Q: What are the sequences?

A: The target, a Spirosoma pentapeptide repeat-containing protein or one domain of it, is MHTFYLQTCDGDLIAEVSIAENSLTMAVQQAIDNNIDLSDADFQGKNLDSLLAAGAQLNRANFSQSSLVGADFSGAQLKDTSFAYADLTGAIFSNSSLNLLTDFTGSIMMNTIYETG

The starting binder, a nanobody numbered sequentially rather than by an antibody scheme, is QVQLQESGGGLVQAGDSLRLSCTTSGSLSSLNSVGWFRQAPGEEREFGASINNDGIQIYADSVKGRFTISRDNAKNTVYLQMNSLKAEDTAVYYCAAVRRSRSGYRSRTIYWGQGTQVTVSS

A model of the two together, with the target as the first chain:
């Protein structure tokens, strides 16, 4: 069993996730599947390729400098969320909630789908 | 302190086009993103569109395909081209800009313009 501690950018615990896989992506997917609010979550610099985050609550989350190749954020809440310098190759943002404060500075946007909802 | 000045609002008929301008008092390139919000009477201010320094454009669903945001760094101006206007586009349109510190996403300042009225009659 591997235990993942999902925390806010201030270090407050959001959730403790124990799974058989040694995969942060799978731990985050389980949290999302259990409707855990990941607003303000700190994922800076993490590898979250292929993350299935459809409908996820991720407002103000920090994905700066993360790898999110092929991640699915369809319908996600992403207001004030940072993707600065993230690899968003092939990521999907269809119908997601974005705003002026959602930060894509320096991100890699190759084949990224960003039709908003 | 950044000043944002909107222009180009007015009264138009449904189906018409209108172009809004937002001129910044300093270098536009010093702002991470510039965009437009709108507020109809009795409603909360809602996001319309934004463009960042990398040219990445974000649009709300209600305006996608009809509105186009662009920037001209030499004129320190961001434009909102509004085509196929509908009565429901009637609102005060506010320019807004974000400056972020280099220390991260949580350190930012938001600047607002005073707004320009757009009225679409049928």
């Amino acid at each position: 069993m591997h235990t993942f501690y999902l925390q806010t950018c201030d270090g407050d615990l959001i959730a403790e996730v124990s799974i058989a896989e040694n995969s942060l992506t799978m731990a985050v997917q389980q949290a999302i599947d259990n409707n855990i609010d990941l607003s303000d979550a700190d994922f800076q610099g993490k590898n979250l390729d292929s993350l299935l985050a459809a409908g996820a609550q991720l407002n103000r989350a920090n994905f700066s400098q993360s790898s999110l190749v092929g991640a699915d954020f369809s319908g996600a809440q992403l207001k004030d969320t940072s993707f600065a310098y993230a690899d968003l190759t092939g990521a999907i943002f269809s119908n997601s909630s974005l705003n002026l404060l959602t930060d894509f500075t320096g991100s890699i946007m190759m084949n990224t789908i960003y039709e908003t909802g | 302190q950044v000043q944002l000045q909107e222009s180009g609002g007015g009264l138009v008929q449904a189906g018409d086009s209108l172009r809004l301008s937002c001129t910044t008092s300093g270098s536009l390139s010093s702002l991470n993103s510039v965009g437009w919000f709108r507020q109809a009477p009795g409603e909360e201010r809602e996001f319309g569109a934004s463009i960042n320094n990398d040219g990445i454009q974000i649009y709300a669903d209600s305006v996608k395909g009809r509105f186009t945001i662009s920037r001209d760094n030499a004129k320190n101006t961001v434009y909102l081209q509004m085509n196929s206007l509908k009565a429901e586009d009637t609102a005060v349109y506010y320019c807004a800009a974000v400056r972020r510190s280099r220390s991260g996403y949580r350190s930012r300042t938001i600047y607002w313009g005073q707004g320009t009225q757009v009225t679409v009659s049928s």

Q: Where is the site?

A: On target loops, including L98 to T105, M109, Y114 to G117 and a patch around C9, N62 and D80. All structures and effects on binding here are computational predictions, not measurements. Each variant is built on, and compared with, the best design so far, the incumbent.

Q: Take G35→L, V98→E and R100→K. The binder's G35 grazes target L100, V98 packs against L100 and L101, and R100 salt-bridges D103 and hydrogen-bonds to L101's backbone. What happens?

A: The modelled interface deteriorates sharply, leaving no reliable pose. Burying glutamate against leucines is a plausible cost, though the substitutions are not tested separately.

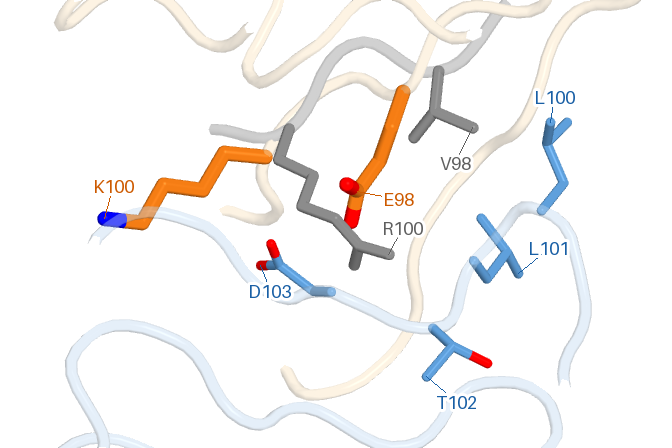
V98→E and R100→K by target L100 to D103, with old side chains gray, new ones orange and target residues blue. Each close-up shows one of several predicted models, with close polar atoms joined by dashes; only those that persist from model to model count as bonds in the text.

Q: What about R100→K with Y105→F and R108→K? In CDR3, Y105 rests on target C9, N62 and S82, while R108 pairs with D80 and touches L101.

A: This comes out behind in the prediction, and its placement is uncertain. The charges survive, so arginine's shape or tyrosine's hydroxyl may matter.

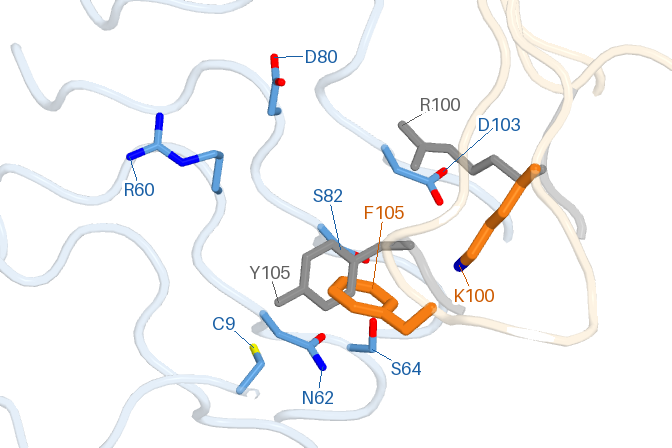
Y105→F and R100→K, laid onto the earlier pose, near target N62, S82 and D103.

Q: And S50→D with I110→P? S50 in CDR2 touches target L100, and I110 in CDR3 touches L101.

A: It falls far behind, with no dependable docking. Aspartate puts charge beside a leucine, and proline may distort the backbone; either could be responsible.

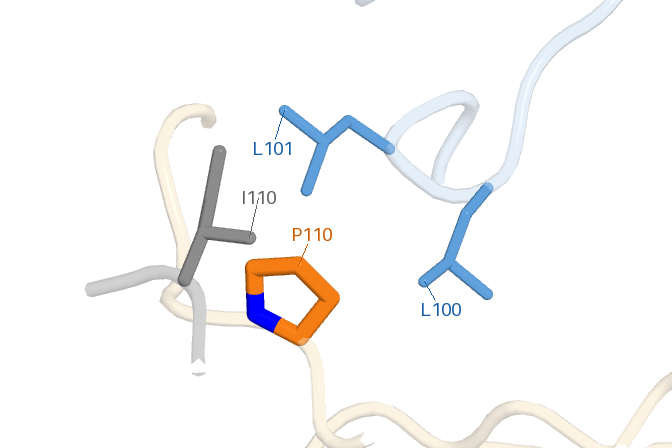
I110→P beside target L100 and L101.

Q: Suppose S50→R comes with D54→N, where CDR2's D54 hydrogen-bonds to the backbone of target G106?

A: The modelled interface deteriorates badly, and no pose is trustworthy. Arginine may be too long and charged to sit against target L100, but D54→N could contribute.

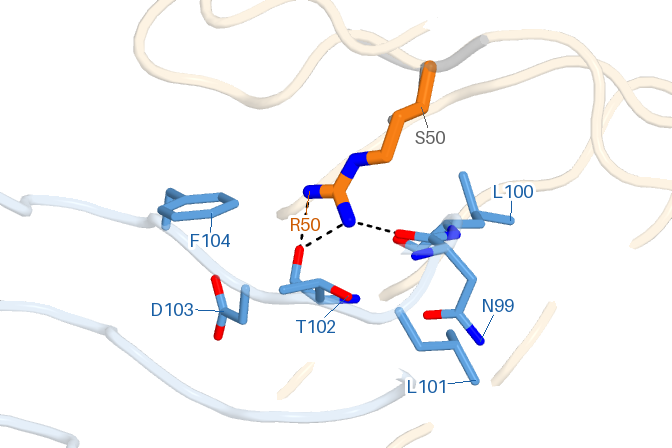
S50→R beside target N99 to F104.

Q: How do I58→A and R100→F fare? CDR2's I58 packs on target L98 and F104, and R100 holds L101 and D103.

A: They come out far ahead in the prediction and make the new incumbent. A58 touches target L98 and N99, while F100 lies against L101 and D103 without the salt bridge. Binder S33, I56 and R102 gain contact with target L100, Y114 and Y85 respectively, though D54 loses its bond to G106. Alanine may let CDR2 settle closer while the ring covers L101, but the credit cannot be divided.

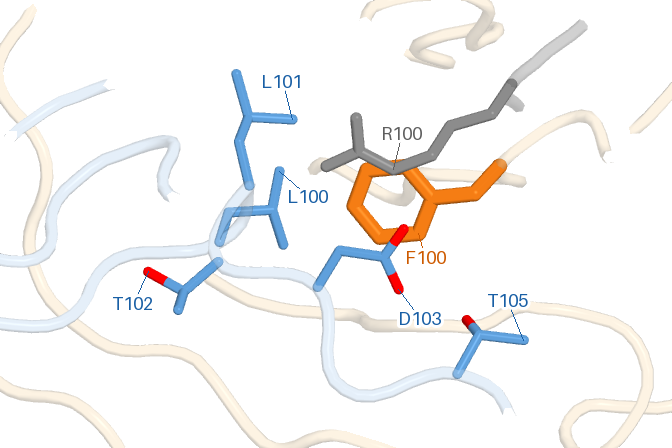
R100→F beside target L101 and D103.

Q: Next, F100→Y and I110→Q, at binder positions that both contact target L101?

A: The modelled interface deteriorates steeply, and the binder cannot be placed with confidence. Both add polarity around a leucine, which probably prefers hydrocarbon neighbors.

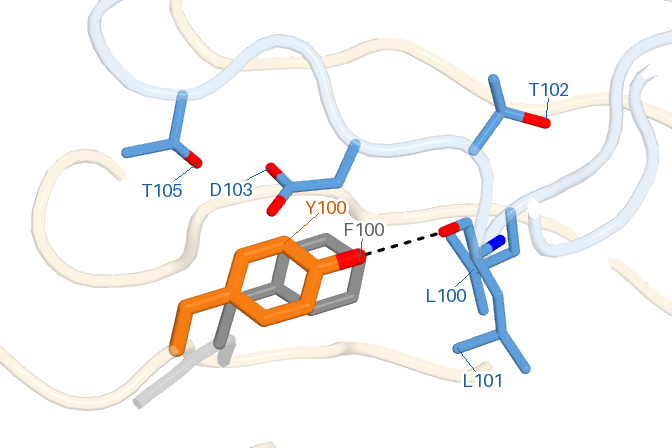
F100→Y near target L101, D103 and T105.

Q: What of S50→F, I56→L and Y105→T? S50 now hydrogen-bonds to target L100's backbone, CDR2's I56 packs on F104, M109 and Y114, and Y105 adds a bond to R60's backbone to its packing.

A: This lands far behind, without a credible pose. Phenylalanine may crowd target L100, and threonine lacks tyrosine's reach; the leucine's part is unknown.

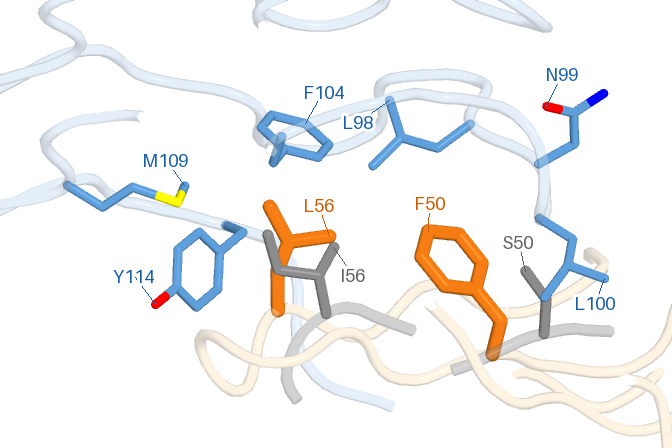
I56→L and S50→F among target L100, F104, M109 and Y114.

Q: Consider I56→V with Q57→A. I56 has those same partners, and neighboring Q57 touches target T116 and hydrogen-bonds to G117's backbone.

A: The modelled interface improves, so this becomes the incumbent. V56 keeps isoleucine's partners, and A57 still touches target T116 while bonding backbone to backbone with E115. Binder D54 gains target M109 and a backbone hydrogen bond to Y114, while R102 leaves Y85. Smaller side chains plausibly let the main chains approach.

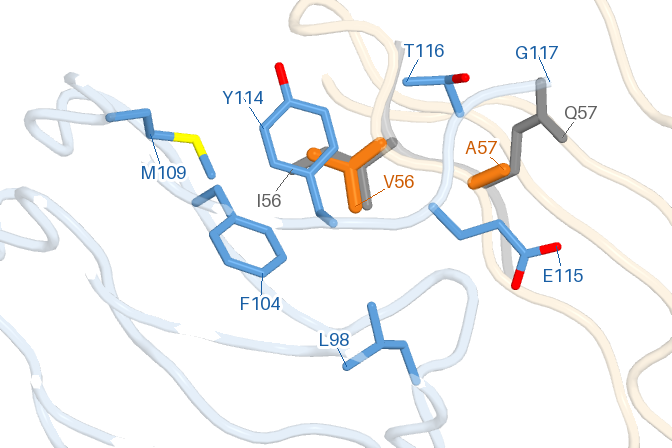
I56→V and Q57→A against target F104, M109 and Y114 to G117.

Q: And F100→N with R106→K? F100 covers target L101 and D103; CDR3's R106 salt-bridges D40 but lies near the like-charged R60.

A: It comes out well behind in the prediction, by a large margin. Neither new residue keeps a stable contact, and binder Y105 loses target C9. R108 gains a hold on target L101, apparently too little to replace the ring's packing or the salt bridge.

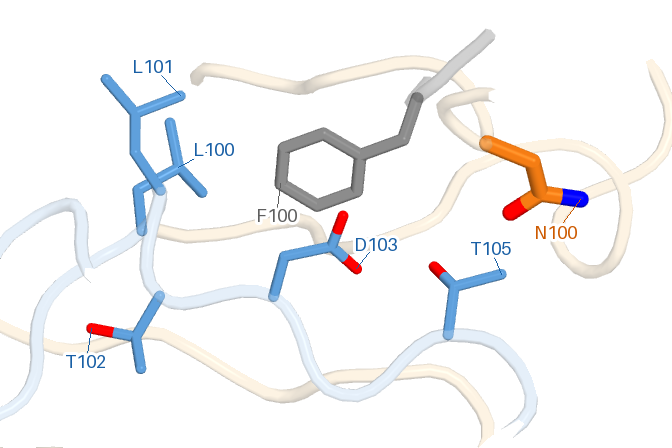
F100→N near target L101 and D103.

Q: What follows from V34→I, A57→T and Y105→R? CDR1's V34 brushes target L100, A57 meets E115 and T116, and Y105 spans C9, R60, N62 and S82.

A: The modelled interface deteriorates. I34 still only brushes target L100, and T57 adds a hydrogen bond to E115, but D54's bond to Y114 goes. R105 keeps only target N62, making the loss of tyrosine's broad contact a likely cause.

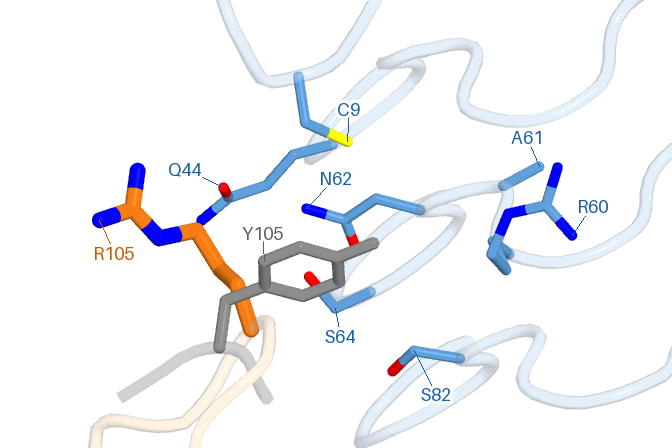
Y105→R near target C9, R60, N62 and S82.

Q: How about I51→L and D54→T in CDR2? I51 skims target G117, while D54 engages M109 and Y114.

A: The variant comes out behind. L51 has no lasting contact, T54 packs on target F104 and M109 without the bond to Y114, and binder A58 loses N99. The added packing may not repay that hydrogen bond.

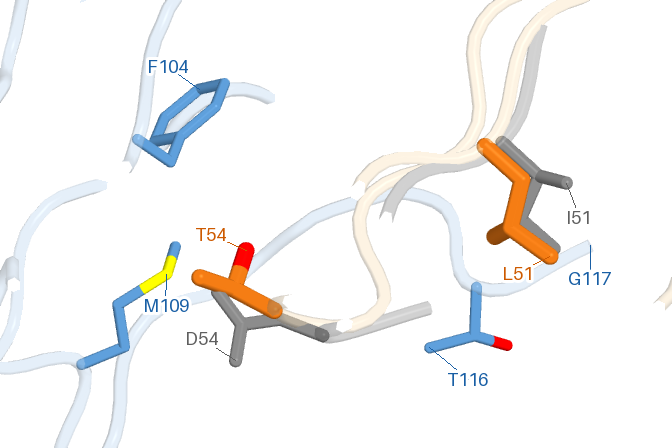
D54→T and I51→L near target F104, M109 and G117.

Q: And R108→F with I110→L, where R108 salt-bridges target D80 and I110 packs on L101?

A: The modelled interface deteriorates severely, with no convincing pose. Leucine's different branching may fit target L101 poorly, or phenylalanine may not suit position 108; the pair cannot be separated.

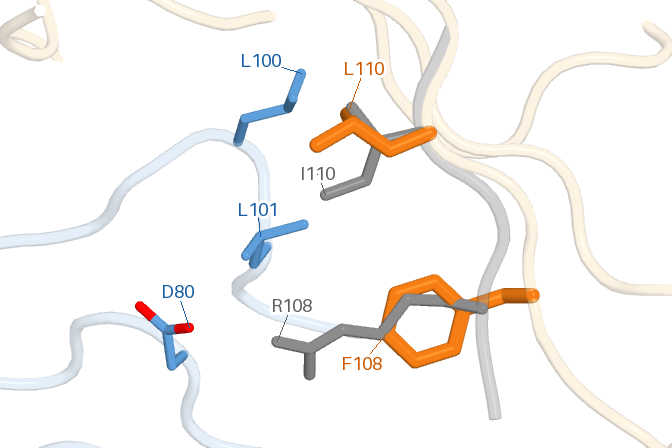
R108→F and I110→L, laid onto the earlier pose, near target D80, L100 and L101.

Q: What about S33→A, R102→P and R108→Y? CDR1's S33 packs on target L100, CDR3's R102 hardly reaches Y85, and R108 pairs with D80.

A: This comes out ahead in the prediction and takes over as incumbent. A33 only grazes target L100, P102 has no consistent contact, and Y108 packs on L101. Binder A57 gains packing on target E115, while S50 loses its bond to L100. Tyrosine's cover of the leucine may help, or proline may stiffen CDR3. The salt bridge from position 108 appears dispensable.

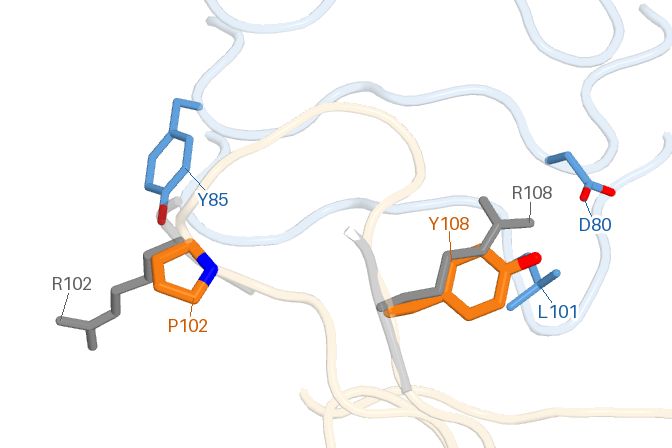
R108→Y and R102→P near target D80, Y85 and L101.

Q: Now N52→Y and Y108→L? CDR2's N52 lightly touches target F104, and Y108 lies on L101.

A: The prediction puts it far behind and yields no reliable pose. Tyrosine may not fit at 52, or leucine may cover target L101 less well.

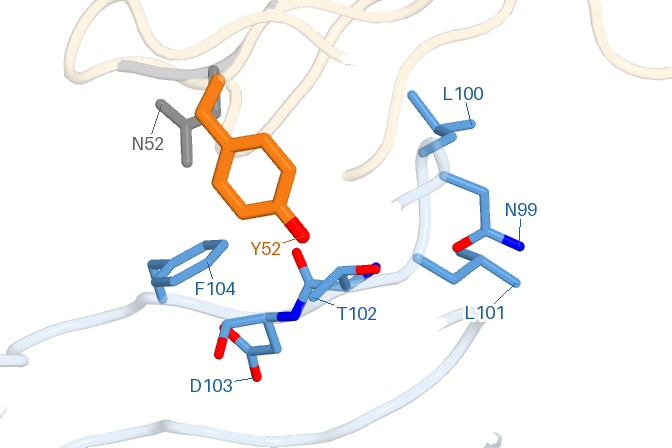
N52→Y, laid onto the earlier pose, beside target N99 to F104.

Q: What do A57→T, F100→R and Y105→R do? A57 meets target E115 and T116, F100 covers L101 and D103, and Y105 occupies the patch around N62.

A: The modelled interface deteriorates greatly. T57 again adds a bond to target E115 and R100 recovers the D103 salt bridge, but R105 makes no stable contact and binder Y59 loses E115. A57→T and Y105→R cost less in their earlier variant, hinting that phenylalanine suits 100 better than arginine, though the backgrounds differ.

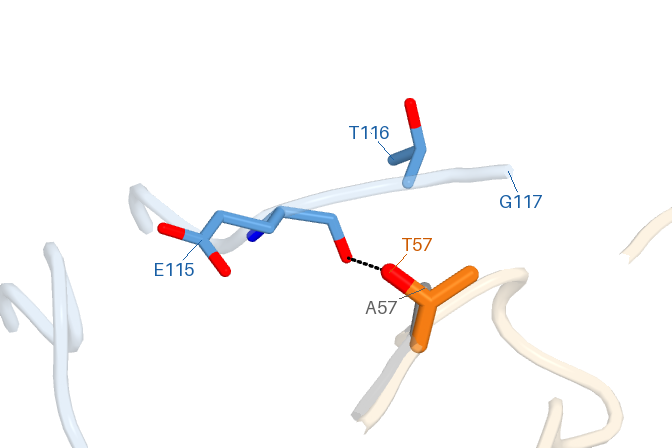
A57→T beside target E115, T116 and G117.

Q: And A58→I with Y105→R? A58 touches target L98 and N99, and Y105 has the same partners as before.

A: It trails far behind in the prediction, and the pose shifts. I58 packs on target L98 and F104, R105 finds no steady partner, and binder D54 and A57 lose their backbone bonds to Y114 and E115. Isoleucine may wedge CDR2 away, although losing tyrosine confounds that reading.

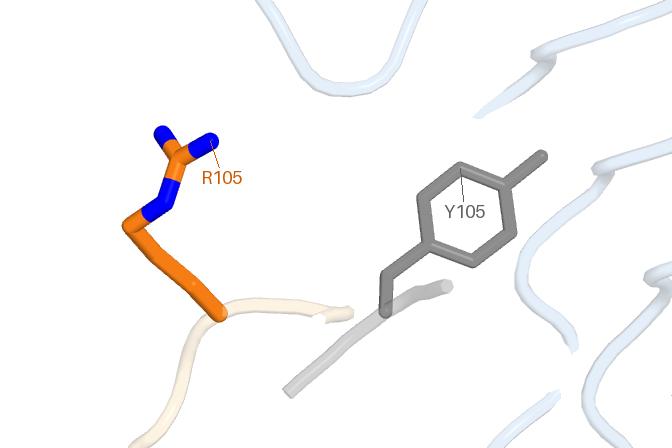
Y105→R, with the old binder laid onto the new pose and no target residue near enough to draw.

Q: What about N52→D and Y108→W, where N52 grazes target F104 and Y108 packs on L101?

A: The modelled interface deteriorates markedly, a large loss with no dependable pose. Charge beside target F104 or an oversized ring at L101 could explain it.

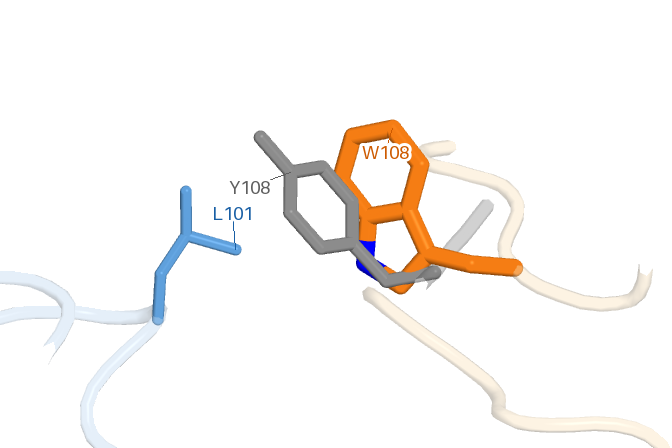
Y108→W, laid onto the earlier pose, beside target L101.

Q: Which design is best overall?

A: The incumbent carrying S33→A, I56→V, Q57→A, I58→A, R100→F, R102→P and R108→Y. It comes out far ahead of the start, with a confidently predicted interface: QVQLQESGGGLVQAGDSLRLSCTTSGSLSSLNAVGWFRQAPGEEREFGASINNDGVAAYADSVKGRFTISRDNAKNTVYLQMNSLKAEDTAVYYCAAVRFSPSGYRSYTIYWGQGTQVTVSS

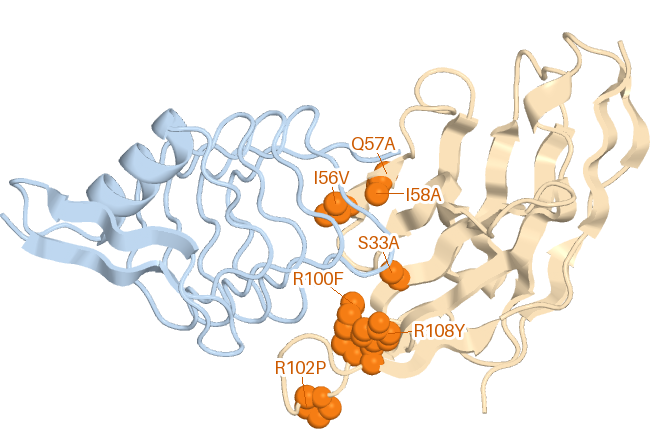
The whole final complex, with the target pale blue, the binder pale orange and side chains differing from the start as orange spheres.

Q: What does this target want from a binder?

A: The predictions favor largely nonpolar cover for target L100 and L101, from framework F37 and F47 and CDR3's V98, F100, Y108 and I110, with a small serine at 50. They favor compact CDR2 side chains: V56 against target F104, M109 and Y114, A58 against L98 and N99, and A57 and D54 making backbone hydrogen bonds with E115 and Y114. They also favor binder Y105 across target C9, R60, N62 and S82, beside R106, which now salt-bridges D80.

They disfavor charge or bulk at 50, polar replacements at 98, 100 and 110, and arginine at 105. Even similar side chains are not safe swaps at 108. Since every variant combines substitutions, each single-position preference remains an inference.